The target was a YokE-like PH domain-containing protein from Clostridia. Its site combined a helix face with neighbouring strands and loops, and the binder was an antibody Fv.

Target sequence: MAIKIYTENFPEKIMEKLFSNHVISQKDDILAVYVNTFLGHINDACIITPEKIIQWINKRNAVERKVLSFKKIKDITYEEKGLYGYINYHLSTKKTFVIKLNRQDGEKFYNLSRETWEKSEE

Starting design: VH: DVQLQESGPGLVKPSQSLSLTCTVTGYSNISNVDYNWIRQFPGNKLEWMGYIDYSGDTEYNPSLKSRISITRDTSKNQFFLQLNSVTTEDTATYYCAITVEESQYWGQGTLVTVSA VL: DIVLTQSPTIMSVSPGEKVTLTCSASSSSESGSIYWYQQKPGSSPKVWIYSTSNLMSGVPARFSGSGSGTSYSLTISSMEAEDAASYFCLQDDLGIFTFGGGTKLELK

Computed backbone of the complex, before any changes:
Amino acid sequence: MAIKIYTENFPEKIMEKLFSNHVISQKDDILAVYVNTFLGHINDACIITPEKIIQWINKRNAVERKVLSFKKIKDITYEEKGLYGYINYHLSTKKTFVIKLNRQDGEKFYNLSRETWEKSEE
Amino acid sequence: DVQLQESGPGLVKPSQSLSLTCTVTGYSNISNVDYNWIRQFPGNKLEWMGYIDYSGDTEYNPSLKSRISITRDTSKNQFFLQLNSVTTEDTATYYCAITVEESQYWGQGTLVTVSA
Amino acid sequence: DIVLTQSPTIMSVSPGEKVTLTCSASSSSESGSIYWYQQKPGSSPKVWIYSTSNLMSGVPARFSGSGSGTSYSLTISSMEAEDAASYFCLQDDLGIFTFGGGTKLELK
């Protein structure tokens, strides 16, 4: 899989695919995009905005878009297990929203998530 | 199991259009698939021609962009190649392929000969 | 306008010997990813290695991939008869794909 994180100069072709699949809209202020591709196919993506995290999962049996508002987050932790990095978004309701990323870039995306979340708490 | 089958004429005259169909079976969730056409020339060189993705957007090899069209009919699990204004240099084995998640599935290939 | 050059076009290798196949890009691609395909006579190509160094499921551990910038390689630590095939590199540059010319690997 080809893993890319963009914080600027977002590739038009990637953004067009995310728009076409209703993952993001023109209303979203995009701060960072994680995409995981295999031969051009987007397997999953994760988008950071000032207010929320958007996850898109594009699996054989399911296409799923998940949204998590930073206002619902109590803490963000990160762990690596096998080939993956796991970002744990701990909610005030005691539930945990989990994003599973390829290990190679998981910590980078965690740091971006945490920095943005801390700014949203100001 | 996932199977792809190319179909269409094996012989096309120069200046005409080449039209091929790919039929996909054994994959029920075709709305999350990228659909590709690839060709292999005599001498074994491979060329990616283009794809149509699961949202219906296309990407084409820049070398073919003026004369290629890829379309799909998801209700029939089929996708199509049209290549206009062919020459003998378009003689090749044409493969269809689908990309999904972490897999790519190819058809057997069909030889198309462009000859007067 | 990237050209991927694979050298040599044909390579003959004895059983048990180390094999290194090369793929050179005409220019560096910061956004591109390199894949390797294996193709046996009478069959369609198969993705063998993805994102430079990751083996597809079922690929024997004797295979490895490496490289960066303009230079990439596929290595077989010990040649086996079943490894005789043609190998193609491919660059995926944001959904624009370019194949290398291929190397036919033969058992000596």

Numbering ran sequentially along each chain rather than by an antibody scheme. Structures and binding effects alike came from a model that predicted and scored the interface, and none was measured.

## Design 1

Heavy-chain S55G and V100A with light-chain Y50D and L90I were predicted to be tolerated, leaving the start as the running best. The light-chain aspartate, in the framework, still lay against target F38 and exchanged packing on M1 for a hydrogen bond to its backbone. The alanine in CDR-H3 gave up packing on target R60, a loss perhaps offset by new polar contacts to R60 and K17 elsewhere.

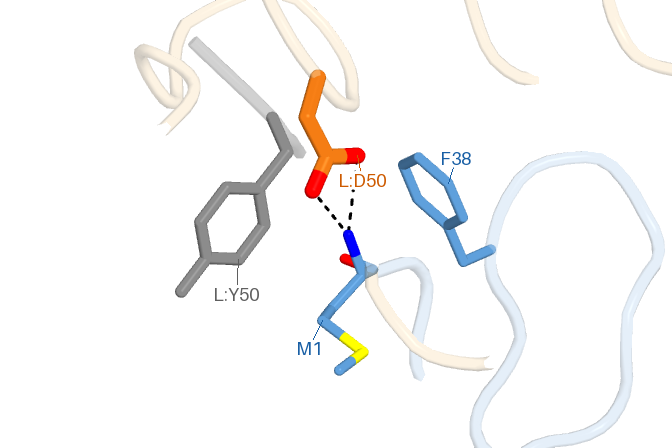
Light-chain Y50D is shown with the old side chain in gray, the new one in orange, and target M1 and F38 in blue. Dashes in these pictures mark polar contacts in a single prediction; the text follows the consensus of the predictions, so the two can differ.

## Design 2

Heavy-chain T99V and V100A were neutral by the score and were not kept. In CDR-H3, the valine replacing threonine added target L39 to its contacts with F38 and H41, as suited a nonpolar side chain. The alanine again lost target R60, and light-chain D92 lost its hydrogen bond to the target G40 backbone.

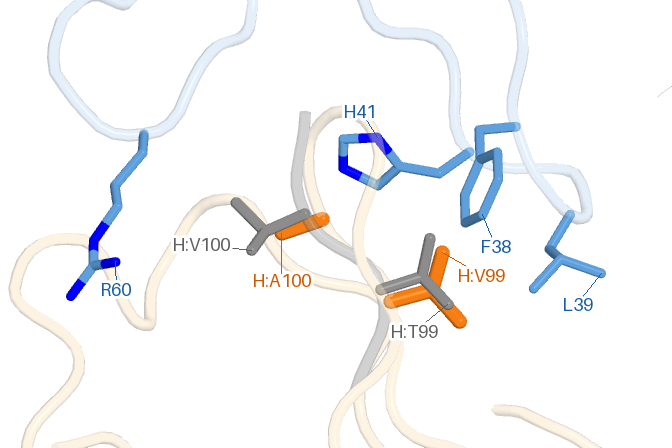
Heavy-chain T99V and V100A are shown with target F38, L39, H41 and R60.

## Design 3

Heavy-chain S55G with light-chain Y35I gave a predicted loss and was dropped. The CDR-L1 tyrosine had rested on target F38 and L39 and hydrogen-bonded to the L39 backbone. The variant could not be placed reliably, although the earlier tolerance of heavy-chain S55G made the isoleucine the likelier cause.

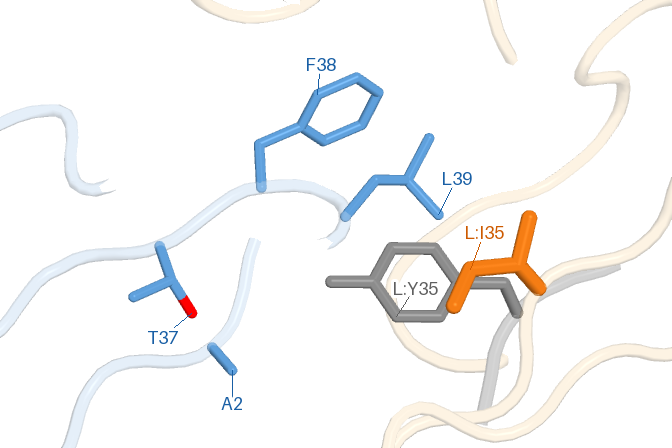
Light-chain Y35I is shown with target A2, T37, F38 and L39.

## Design 4

Heavy-chain Y51L, D53E and E102H with light-chain Y35L scored about level with the running best, which stood. In CDR-H2, leucine lost the tyrosine's contacts with target K17, while the longer glutamate reached that lysine in a salt bridge. The light-chain leucine retained only packing on target L39, and the CDR-H3 histidine added contact with target N43. These changes may have cancelled out.

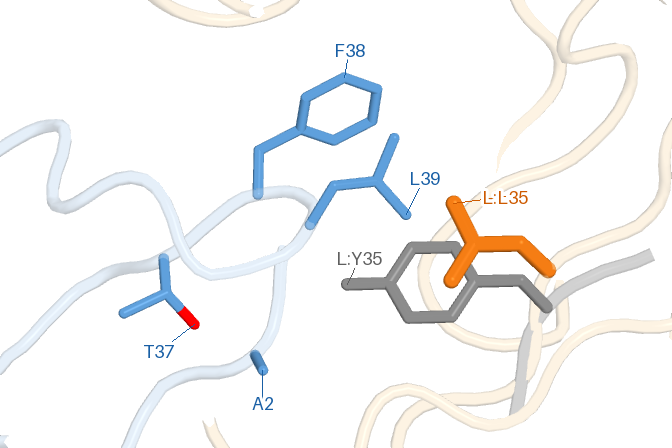
Light-chain Y35L is shown with target A2, T37, F38 and L39.

## Design 5

Heavy-chain N32G and T99V made little predicted difference and were not adopted. Glycine in CDR-H1 preserved a main-chain hydrogen bond to target H41 but had no side chain to bond with the K59 and R60 backbone. The valine again added packing on target L39, possibly compensating.

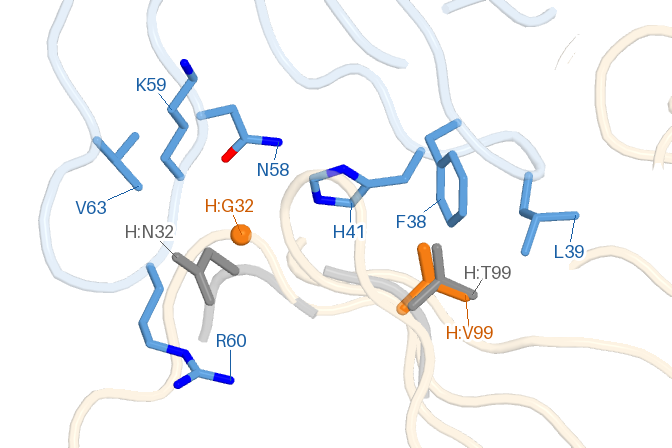
Heavy-chain N32G and T99V are shown with target F38, L39, H41, K59 and R60.

## Design 6

Heavy-chain D34S with light-chain I96L was superior by the score and became the running best. The CDR-H1 aspartate had packed against target H41 and bonded to its backbone, whereas the serine made no persistent contact. Neither residue at light-chain position 96 engaged the target consistently, so the contacts did not explain the gain.

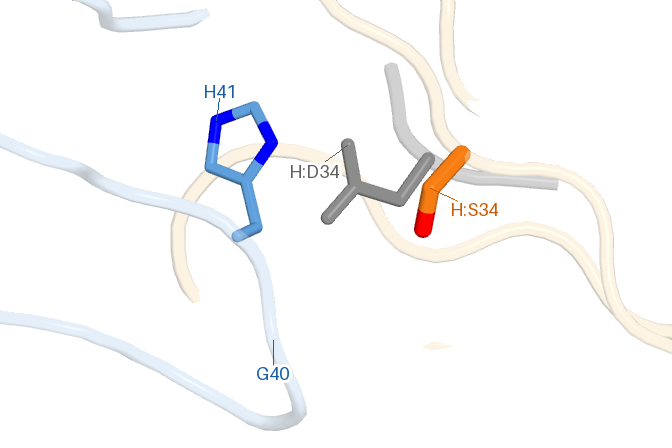
Heavy-chain D34S is shown with target G40 and H41.

## Design 7

Heavy-chain D53S with light-chain Y35W was predicted to be damaging and was discarded. Serine removed the salt bridge that the aspartate made with target K17 in the running best. Tryptophan still covered target F38 and L39 but lacked the tyrosine's hydrogen bond to the L39 backbone. Either polar loss could have contributed, though design 4 had absorbed the loss of that hydrogen bond.

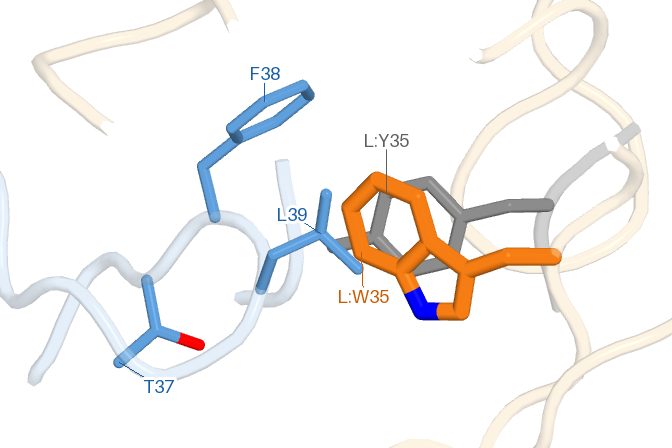
Light-chain Y35W is shown with target T37, F38 and L39.

## Design 8

Heavy-chain Q104M and light-chain E30Y produced a large predicted loss and were rejected. The CDR-H3 glutamine had lain against target L39, and the CDR-L1 glutamate had paired backbone to backbone with target I3. Such pairing needs no particular side chain, but a bulky ring might have disturbed the loop. Without a dependable model of the complex, the cause remained open.

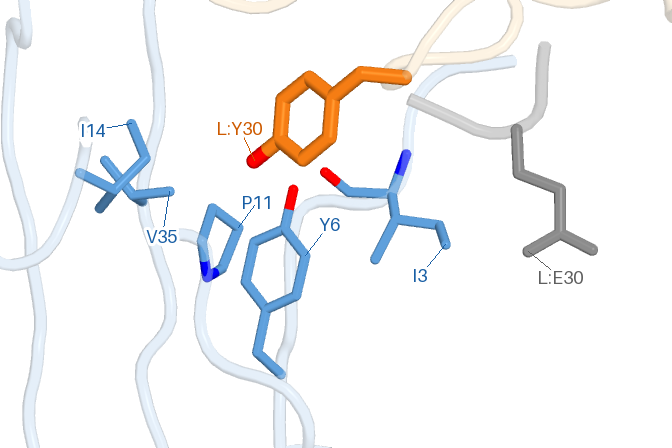
Light-chain E30Y is laid onto the earlier design's pose, beside target I3, Y6, P11, I14 and V35.

## Design 9

Heavy-chain Y27W and D57S with light-chain S31D and F97W were predicted to be advantageous, and all entered the running best. In CDR-L3, tryptophan kept the phenylalanine's packing on target L39 and added a hydrogen bond to its backbone, which an indole NH can donate and a phenyl ring cannot. Light-chain D31 gained a main-chain bond to target K4, and light-chain L90 and L94 settled against target L39 and K13, respectively.

Heavy-chain W27 lost the tyrosine's contact with target R60, while heavy-chain position 57 only grazed target S20 before and after. The contacts thus pointed to the light-chain swaps, although none was tested alone.

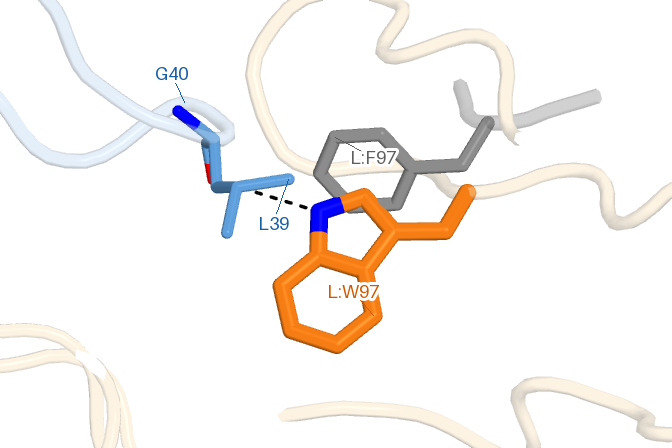
Light-chain F97W is shown with target L39 and G40.

## Design 10

Heavy-chain S31I and N32Y were inferior by the score and were not retained. In the running best, the CDR-H1 asparagine touched target N21 and W56 and made a main-chain bond to N58. Tyrosine replaced these with packing on target V63, and the isoleucine remained peripheral. Since glycine had been tolerated at heavy-chain position 32, added bulk seemed a likelier cause than loss of the amide.

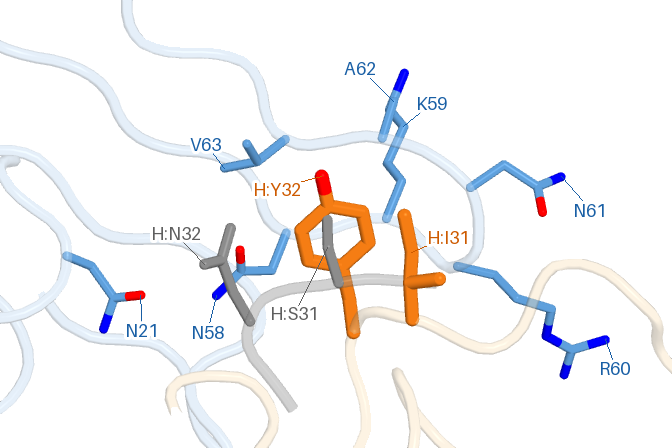
Heavy-chain S31I and N32Y are shown with target N21 and N58 through V63.

## Design 11

Heavy-chain E101G and E102N with the light-chain reversions L96I and W97F brought a predicted loss, so the running best stood. Heavy-chain E101 had packed against target K59 and hydrogen-bonded to N43 and the R60 backbone. Glycine kept none of this, although the adjacent asparagine picked up target N43 and F38. The reversions loosened contact with target K13 and removed the indole's bond to the L39 backbone, so either chain could have been responsible.

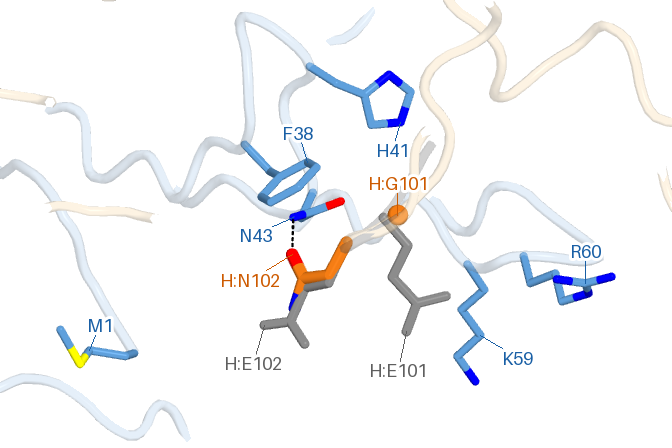
Heavy-chain E101G and E102N are shown with target M1, F38, H41, N43, K59 and R60.

## Design 12

Light-chain G32N, Y35R, D92Q and G95T were predicted to be severely damaging and were set aside. Light-chain Y35 and D92 had held the target loop around L39 through packing and bonds to its backbone, while both glycines had only skimmed the target. No reliable pose emerged. A positive charge beside nonpolar target F38 and L39 was a plausible cause, as was crowding at the former glycines.

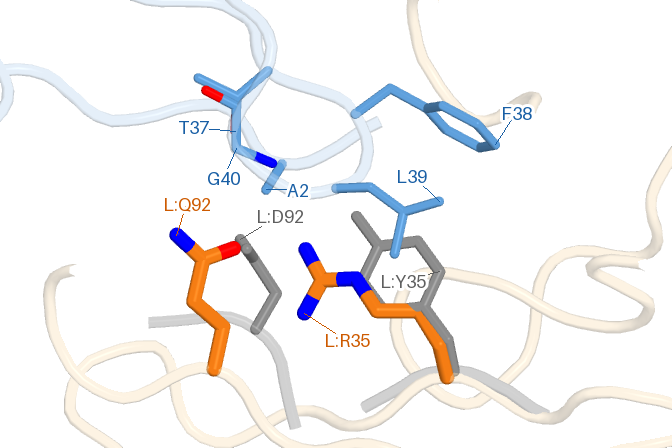
Light-chain Y35R and D92Q are laid onto the earlier design's pose, beside target A2, T37, F38, L39 and G40.

## Design 13

Heavy-chain V33A and Y35Q yielded a predicted gain and joined the running best. Alanine largely gave up the valine's packing on target H41, and heavy-chain position 35 had no lasting target contact in either form. Nearby, heavy-chain G26 and S34 gained main-chain bonds to target R60 and H41, respectively, while heavy-chain T99 lost its hold on H41 and heavy-chain Y105 its bond to R60. The benefit was probably indirect, with smaller side chains letting CDR-H1 settle differently.

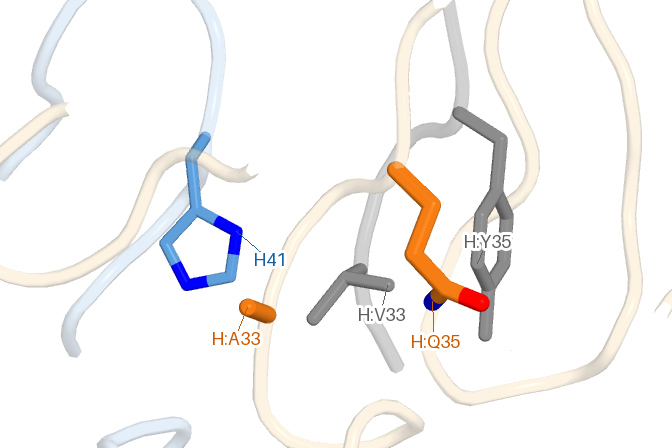
Heavy-chain V33A and Y35Q are shown with target H41.

## Design 14

Heavy-chain W27Y with light-chain D92V was far inferior by the score and was not kept. Both aromatic residues at heavy-chain position 27 lay against target R60 in this background. The CDR-L3 valine still touched target L39 but could not replace the aspartate's hydrogen bond to the G40 backbone, and light-chain L90 and L94 lost their packing on target L39 and K13. A loosened CDR-L3 was therefore the likelier explanation, though the swaps were not separated.

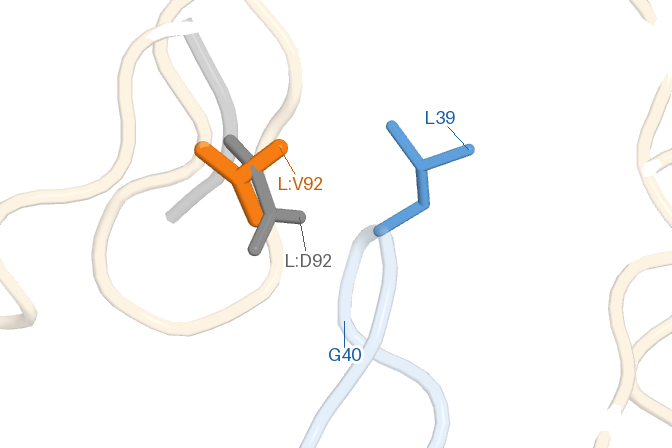
Light-chain D92V is shown with target L39 and G40.

## Final design and target preferences

Design 13 was the overall best, far superior to the start by the score and with a confidently predicted interface. It carried heavy-chain Y27W, V33A, D34S, Y35Q and D57S, and light-chain S31D, I96L and F97W.

Final design: VH: DVQLQESGPGLVKPSQSLSLTCTVTGWSNISNASQNWIRQFPGNKLEWMGYIDYSGSTEYNPSLKSRISITRDTSKNQFFLQLNSVTTEDTATYYCAITVEESQYWGQGTLVTVSA VL: DIVLTQSPTIMSVSPGEKVTLTCSASSSSEDGSIYWYQQKPGSSPKVWIYSTSNLMSGVPARFSGSGSGTSYSLTISSMEAEDAASYFCLQDDLGLWTFGGGTKLELK

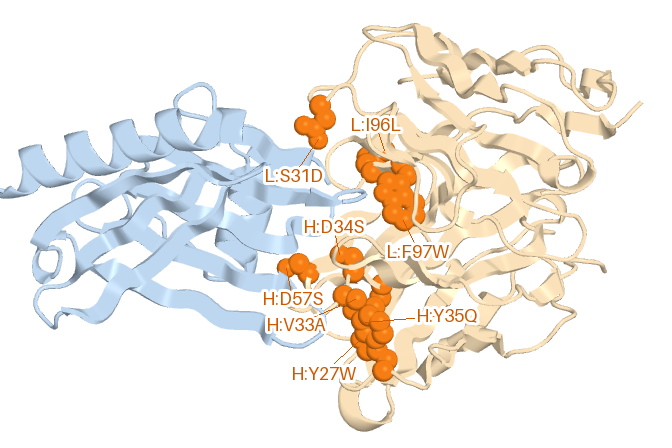
The final complex is shown with the target in pale blue, the binder in pale orange, and side chains that differ from the start as orange spheres.

The predictions favored a binder that covered nonpolar target F38 and L39 while hydrogen-bonding to the adjacent backbone. Light-chain Y35 and W97, aromatic residues with hydrogen-bond donors, did both, and light-chain D92 supplied an acceptor for target G40. Light-chain Y50, M56 and L90 and heavy-chain T99 and Q104 completed the packing.

Around target H41 and R60, the favored arrangement had small side chains at heavy-chain positions 32 to 34, with heavy-chain E101 reaching target N43, K59 and R60. The target helix was met by polar groups at heavy-chain Y51 and D53, which finally bonded to target K17 and N21.

The predictions disfavored designs with isoleucine, tryptophan or arginine at light-chain position 35, valine or glutamine at light-chain position 92, or added bulk at heavy-chain positions 31 and 32. The same held for designs that shortened the acidic side chains of heavy-chain D53 or E101, or paired heavy-chain Q104M with light-chain E30Y. Because every design combined swaps, each preference at a single position remained an inference.